# A nanobody against a plant CHCH domain protein

The surface covered by the starting nanobody was mostly helical, with charged side chains set around a strip of hydrophobic and polar ones, and it extended to a loop near the target's N-terminus. The target was a CHCH domain-containing protein from flowering plants (Mesangiospermae), possibly just one domain of it. All structures and outcomes here came from computational prediction, and real binding may differ.

Target sequence: MDSTMDVSGEPIPTSSVLMAAAKHIGTRCRGENIAFLKCKKDDPNPEKCLDKGRQVTECVLHLLRDLHQNCSKEMDAYAGCMYYHTNEFELCRKEQQAFEKACPF

Starting nanobody, 119 residues: EVQLQESGGGLVQAGGSLRLSCAASGRTSSLLKMGWFRQAPGKEREFVAEITWSGKYTYYADSVKGRFTISRDNAKNTVYLQMNSLKPEDTAVYYCAAAVGVILAYEYWGQGTQVTVSS

Co-folded model of the target and the binder:
């Protein structure tokens, strides 16, 4: 059974948790993602974009903490379902709908 | 390899203030966040506050909200914990901690600095 938070309260960004929150991440961290991608496109030196990449990570981790605070039961159920079914979305539609109702984009 | 050095601990009267500093050195380009934890005698270490590398996000334990402020100085790789309205229950060894890269758990820890709040 998968958990979205460890015992110390830090978010755990496993592949199932990230896939469960993918729409929220795409919506709420859009600016950070665009800035990182623009930096990577404009500058071939990967070290020049480390700060932008860190900002994406910070946004994602902040978002996961907010989701856990507001809809942990629904998030854990959806991420756990996705973990059990290896991210097969169609097998977890009920859990997805409950999660998106509890925490809209 | 990140090394953390705390300073600023000491003895202070209840209601007083104290400012802890934590200087980070070594491979600091991979730091994701830094934070403060504390451990009172006979108790488990507990989270106090954390700040992300950018400084954009801060988080506090409920027991210190409104009294403690975490901040960072980008130029010095230094994180501060401003502790106001101190209470005897804040007495503890305070540890600076850092998390790097994609690792979520705090991997690097300082030696700790003693804070004692007398009534």
């Amino acid at each position: 059974m998968d958990s979205t938070m460890d015992v110390s309260g830090e978010p755990i960004p496993t592949s199932s948790v990230l896939m469960a929150a993918a729409k929220h991440i795409g919506t709420r961290c859009r600016g950070e993602n665009i800035a990182f991608l623009k930096c990577k496109k404009d500058d071939p030196n990967p070290e020049k974009c480390l700060d932008k990449g860190r900002q994406v990570t910070e946004c994602v981790l902040h978002l996961l903490r907010d989701l856990h605070q507001n809809c942990s039961k629904e998030m854990d159920a959806y991420a756990g379902c996705m973990y059990y079914h290896t991210n097969e979305f169609e097998l977890c539609r009920k859990e997805q709908q409950a999660f998106e109702k509890a925490c809209p984009f | 390899e990140v090394q953390l050095q705390e300073s600023g601990g000491g003895l202070v009267q209840a209601g007083g203030s104290l400012r802890l500093s934590c200087a980070a050195s070594g491979r600091t380009s991979s730091l994701l966040k830094m934070g403060w934890f504390r451990q009172a005698p006979g108790k488990e270490r507990e989270f106090v506050a954390e700040i992300t590398w950018s400084g954009k996000y801060t988080y506090y334990a409920d027991s210190v909200k409104g009294r403690f402020t975490i901040s960072r100085d980008n130029a010095k790789n230094t994180v501060y914990l401003q502790m106001n309205s101190l209470k005897p229950e804040d007495t503890a060894v305070y540890y600076c901690a850092a998390a790097v890269g994609v690792i979520l758990a705090y991997e690097y820890w300082g030696q700790g600095t003693q804070v004692t709040v007398s009534s």

Residues are numbered sequentially along each chain, without an antibody numbering scheme. At the start, the binder's CDR1 lay against target R54 and T57. CDR2 followed the helix through target E58, H62 and R65, and L104 of CDR3 rested on target L61. Binder K33 and K56 formed salt bridges with target E10 and E32, respectively.

Each design was made from, and compared with, the best one so far, called the baseline. Mutations always refer to the binder.

## CDR1 and CDR2 along the target helix

The first design, S29A/T52K, was predicted to improve binding. In CDR1, A29 kept the backbone hydrogen bond that serine had made to target R54, so that contact did not need the hydroxyl. In CDR2, T52 had hydrogen bonded to target E58 and packed against it. Lysine gave up the hydrogen bond, kept the packing and reached target E10 to form a salt bridge, although this put its charge near target R65.

The binder also gained contacts with the target's N-terminal loop: K33 paired with D6, and framework residues F37 and F47 settled against V7 and S8. A firmer hold on this acidic loop was a plausible reason for the gain, though the two mutations were not tested separately. This design became the baseline.

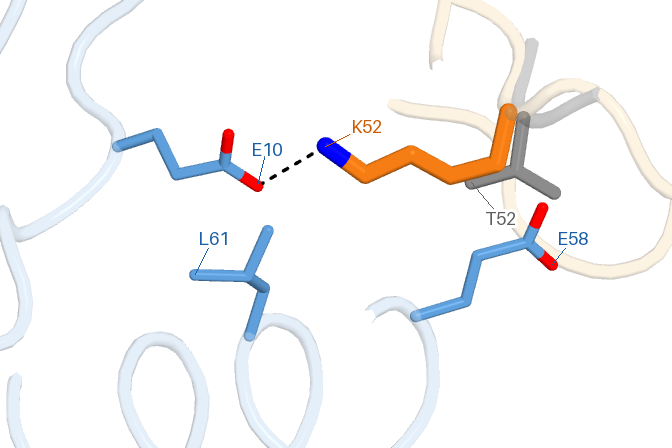
T52K beside target E10, E58 and L61, with the old side chain in gray, the new one in orange and the target's residues in blue. Only one of the repeated predictions is pictured each time, with dashes for its possible hydrogen bonds; some don't hold up in repeat predictions, and the text doesn't count them.

Y57T/Y59E scored far below the baseline, and the model could no longer place the binder with confidence. These CDR2 tyrosines had covered a stretch of the target helix: Y57 lay over E58, C59 and H62, while Y59 hydrogen bonded to H62 and leaned on R65. Threonine and glutamate both lack a broad ring, so lost packing was a likely cause. A glutamate might have been expected to suit target R65, but any such benefit did not rescue the pair.

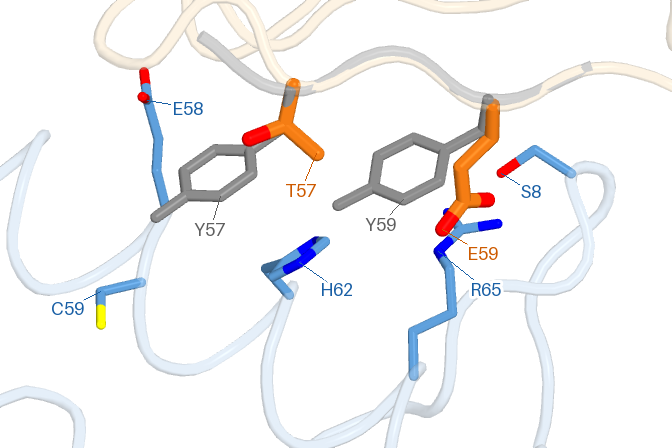
Y57T/Y59E laid onto the earlier design's pose, with target E58, C59, H62 and R65.

K52T/A105R was predicted to impair binding. Restoring threonine at 52 preserved the packing on target E58 but removed the salt bridge to E10, and binder E50 lost a hydrogen bond to target S8. In CDR3, A105 had made no steady contact, and arginine only grazed target S3. The result fitted the idea that K52 helped secure the loop, although the arginine could also have contributed to the decline.

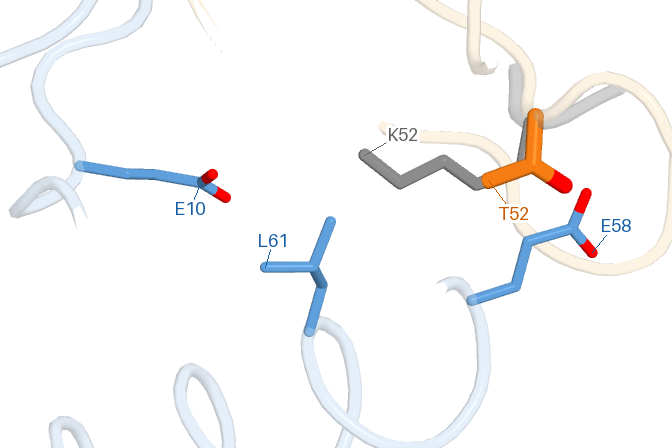
K52T with target E10, E58 and L61.

With W53D/S54Y, the design fell far below the baseline and had no reliable placement. Binder W53 had packed against target R54 and made a backbone hydrogen bond to E58. Binder S54 had held that same glutamate through both its backbone and its hydroxyl. Aspartate at 53 removed a large ring and brought negative charge toward target E58, while tyrosine at 54 put bulk where a small donor had fitted. Either could have disrupted this part of CDR2.

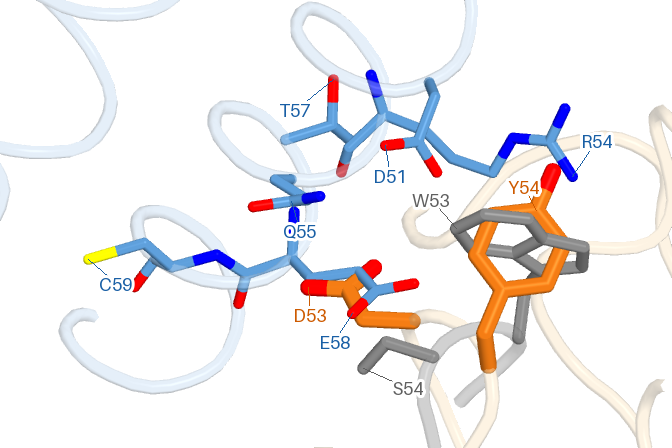
W53D/S54Y overlaid on the earlier design's pose, near target R54, T57 and E58.

A29Y alone was predicted to impair binding severely. Alanine had met target R54 through a backbone hydrogen bond, which tyrosine could in principle also make, yet the model found no dependable arrangement for the complex. Since serine and alanine had both been accommodated, the likely inference was that a large ring crowded the site or changed the shape of CDR1.

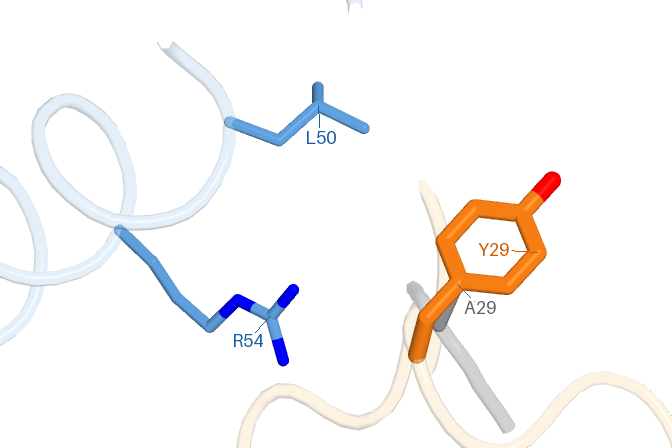
A29Y superimposed on the earlier design's pose, beside target L50 and R54.

L31E/S54D also scored far below the baseline, leaving the binder's position uncertain. L31 in CDR1 had made a backbone hydrogen bond to target R54, and S54 in CDR2 had bonded to target E58. Aspartate at 54 replaced a hydroxyl donor with a carboxylate next to another carboxylate, an arrangement expected to repel. Glutamate at 31 might have complemented the target arginine, but its own effect could not be separated from that of its partner.

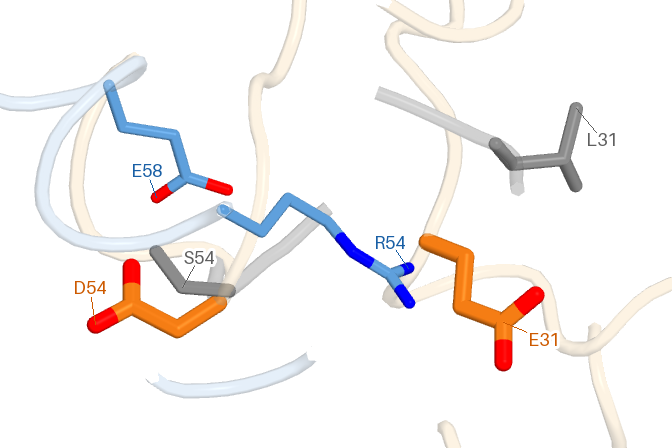
L31E/S54D placed on the earlier design's pose, with target R54 and E58.

For K52A/Y59F, the prediction was impaired binding. A52 still touched target E58 but could not pair with E10. F59 stayed against target R65 and reached Q69, but without a hydroxyl it lost the hydrogen bond to H62. Elsewhere, binder K33 lost its bridge to target D6 and came near the like charge of R65, while binder F37 left target V7 and binder L32 left target R54. As before, a design lacking K52 held the loop less fully, though the missing tyrosine hydroxyl may have mattered too.

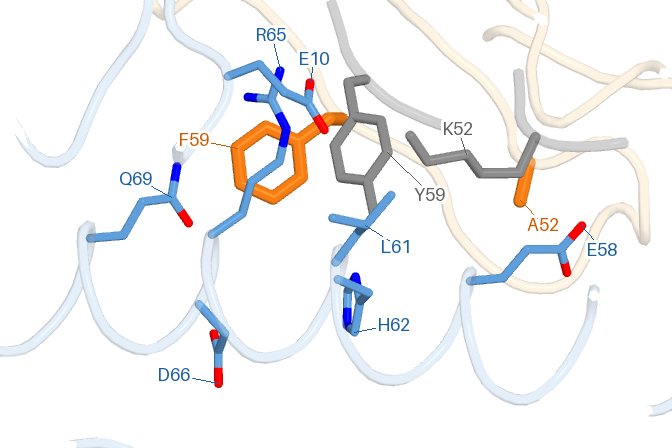
K52A/Y59F among target E10, E58, H62, R65 and Q69.

A29L/Y106L came in far below the baseline, with no trustworthy binding geometry. A29 had supplied its backbone bond to target R54, and Y106 in CDR3 had packed on target V7. Leucine enlarged the first position and removed the ring from the second. Crowding at 29 would have agreed with the result for A29Y, but this pair could not show how the cost was shared.

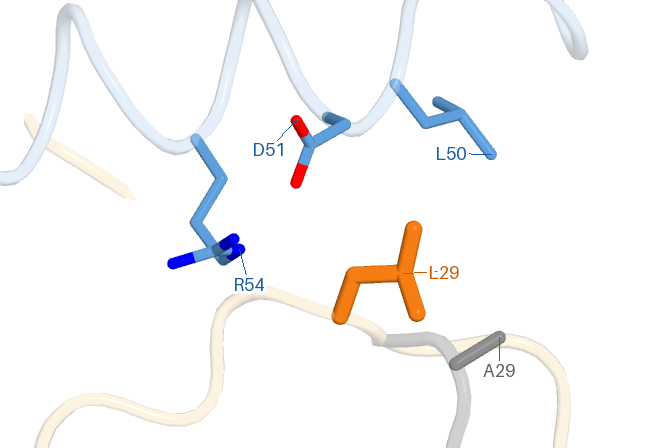
A29L near target L50, D51 and R54.

On its own, Y59K was predicted to impair binding sharply, and the complex became too uncertain to interpret. The tyrosine had offered a hydrogen bond to target H62 and a flat face to R65. Lysine removed the ring and introduced positive charge where it could repel that arginine. With both an acidic and a basic replacement now found in poorly scoring designs, loss of the ring was the simplest shared explanation.

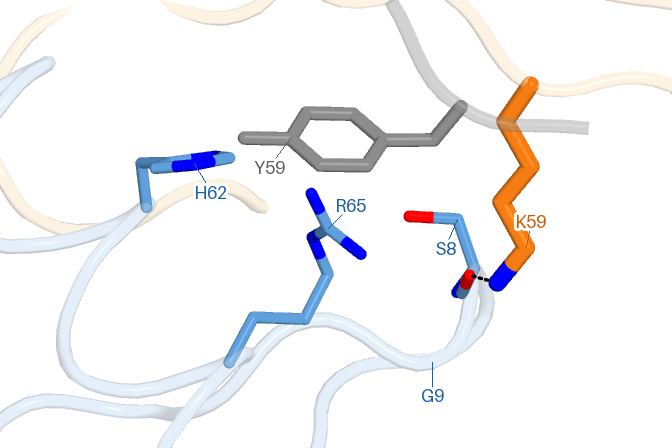
Y59K with target S8, G9, H62 and R65.

## CDR3 and its neighbours across the helix and loop

G101L was predicted to improve binding greatly. Glycine at this CDR3 position had made no steady contact, whereas leucine packed against target R54 and T57. Although arginine ends in a charge, its stem is hydrocarbon, and together with the methyl group of threonine it can offer a good surface for an aliphatic side chain. Binder L32 lost its contact with target R54, and binder L104 left target L61, but the new packing apparently outweighed these losses. The gain could be assigned to this single mutation, and the design became the baseline.

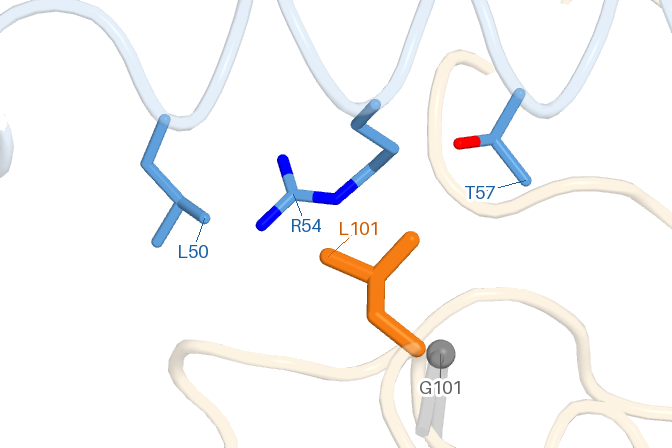
G101L beside target L50, R54 and T57.

V100G/A105Q scored above that baseline. Neither valine nor glycine at 100 contacted the target steadily. At 105, glutamine lightly brushed target D6 and I12, where alanine had made no lasting contact. These contacts did little to explain the gain; glycine may have let CDR3 adopt a more suitable shape next to L101. Both mutations were carried into the new baseline.

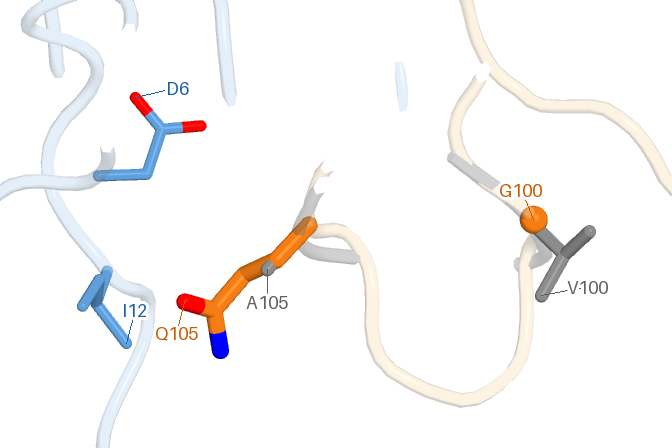
V100G/A105Q with target D6 and I12.

Y59P/L104F was predicted to impair binding heavily, and no convincing placement emerged. Y59 had been bonded to target H62 and packed against H62 and R65, while L104 by now rested on target P13. Proline removed both the aromatic ring and the hydroxyl, and it could also have distorted the binder's strand. Phenylalanine may have been too bulky at 104, but the earlier results at 59 made the proline a sufficient suspect.

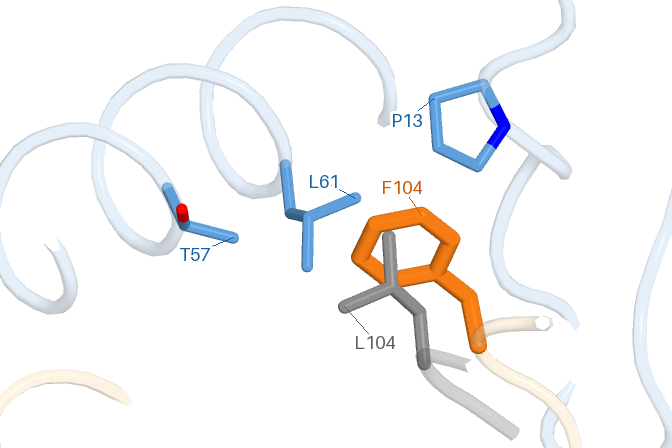
L104F near target P13, T57 and L61.

Y106L, this time alone, scored below the baseline. Leucine still packed on target V7, as tyrosine had, but binder L104 lost its contact with target P13. Binder K33 came close to the like charge of target R65, and binder F37 gained a contact with target S8. The ring therefore seemed to help arrange the surrounding interface in a way that a smaller hydrophobic side chain did not.

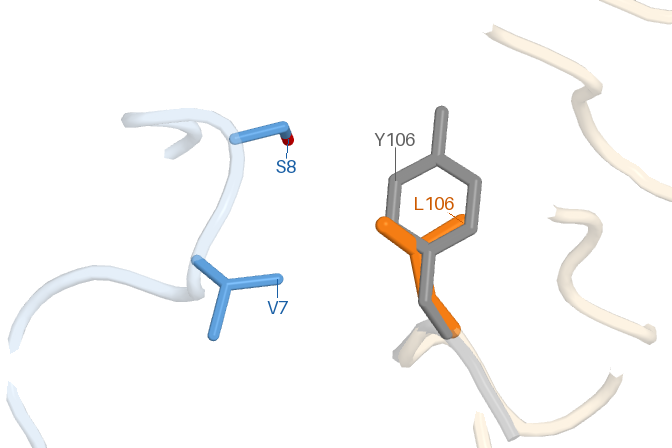
Y106L beside target V7 and S8.

A large drop in predicted binding followed A29T/L101F. T29 preserved the backbone hydrogen bond to target R54. F101 also stayed against R54, but it lost the packing on target T57 that leucine had provided. A flat, rigid ring may have fitted this patch less well than a branched aliphatic group. Threonine also added a branch at a position where other enlargements had scored poorly, so either mutation could have been responsible.

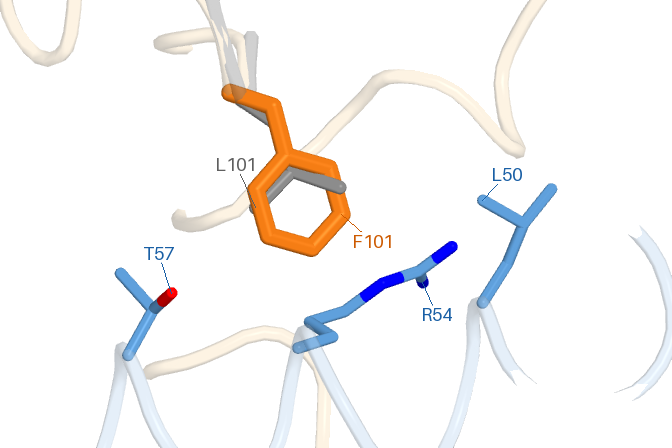
L101F with target L50, R54 and T57.

A29V/E50K landed far below the baseline and gave no confidently modelled complex. Valine again enlarged the residue whose backbone had bonded to target R54. In CDR2, E50 had formed a salt bridge with target R65 and a hydrogen bond to S8, despite lying near the acidic E10. Lysine might have relieved that repulsion, but it would have faced R65 with a like charge and joined binder K33 and K52 in an already positive cluster. Both changes had plausible costs.

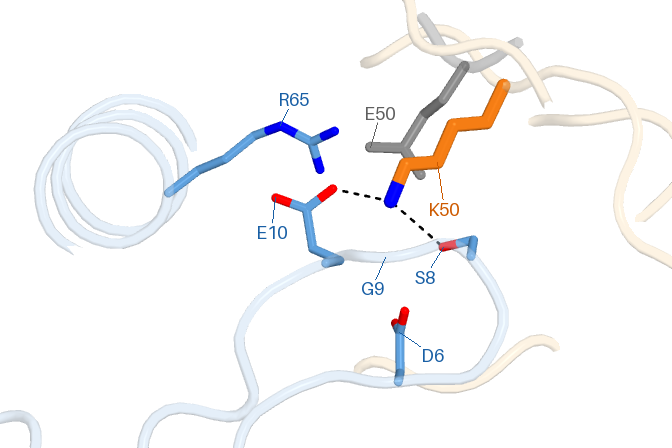
E50K among target D6, S8, E10 and R65.

S30Y/Q105P was predicted to impair binding substantially. In CDR1, S30 had only skimmed target R54, and tyrosine gained packing on target L50. Proline at 105 gave up glutamine's light contacts with target D6 and I12, and binder L32 came away from target L61. Proline may have constrained CDR3 unfavourably, or the new ring may have shifted CDR1. In either case, an added hydrophobic contact did not guarantee a better design.

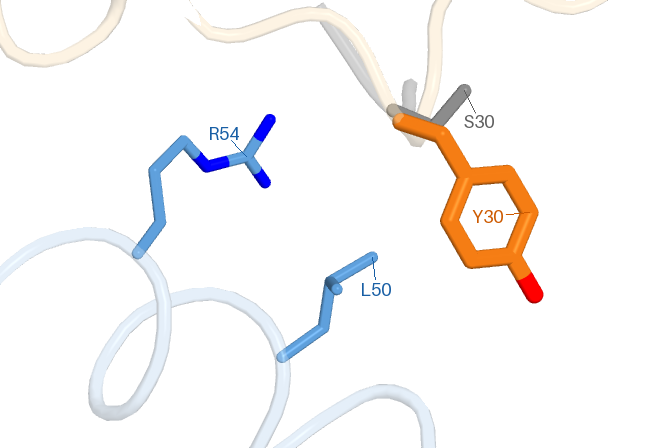
S30Y beside target L50 and R54.

L31R/L104I scored far below the baseline, with the binder's placement unresolved. L31 had made a backbone hydrogen bond to target R54, and arginine would have brought a like charge toward that residue. However, the design containing glutamate at 31 had also fared badly, so leucine's shape or hydrophobicity may have mattered more than charge. At 104, isoleucine moved the branch closer to the backbone and might have disturbed the packing on target P13. Neither mutation was tested alone.

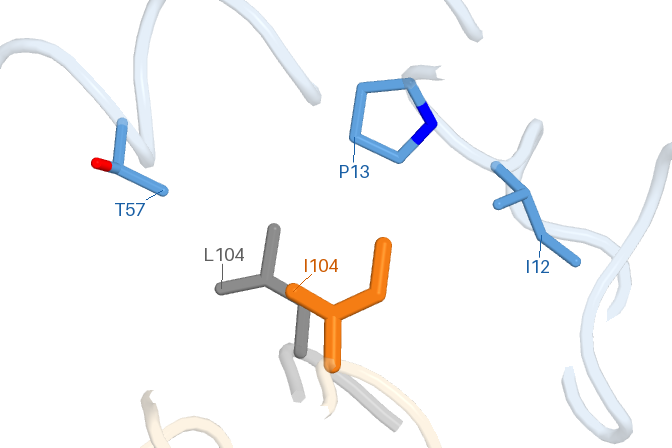
L104I laid onto the earlier design's pose, with target I12, P13 and T57.

## The whole interface

The best design overall carried S29A/T52K/V100G/G101L/A105Q. It scored far above the starting nanobody, and its interface was modelled with confidence.

Final sequence: EVQLQESGGGLVQAGGSLRLSCAASGRTASLLKMGWFRQAPGKEREFVAEIKWSGKYTYYADSVKGRFTISRDNAKNTVYLQMNSLKPEDTAVYYCAAAGLVILQYEYWGQGTQVTVSS

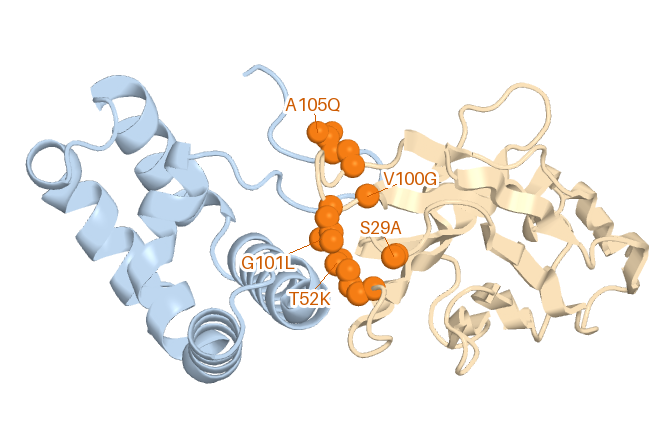
The whole final complex, with the target in pale blue, the binder in pale orange and the side chains that differ from the start as orange spheres.

The predictions favoured a binder that held both the target helix and the N-terminal loop. On the helix, the clearest gain came from leucine at binder position 101, packed against target R54 and T57. Nearby, the preferred CDR1 had a small residue at 29 and retained L31, both bonding to target R54 through the backbone. In CDR2, the best design kept W53 against target R54, the small donor S54 at target E58, and Y57 and Y59 over the stretch from E58 to R65.

At the loop, the predictions favoured binder K33 and K52 facing the target's acidic D6 and E10, with binder E50 balancing target R65. Binder F37, F47, L104 and Y106 supplied packing on target V7, S8 and P13. Glycine at 100 and glutamine at 105 were favoured as a pair, for reasons that remained unclear.

The changes to avoid, on the evidence of single mutations, were a large ring at 29, lysine at 59 and leucine in place of Y106. Paired mutations argued less directly against acidic residues facing target E58, charge at 31, a reversed charge at 50, loss of K52, phenylalanine at 101, replacing L104, and proline at 59 or 105.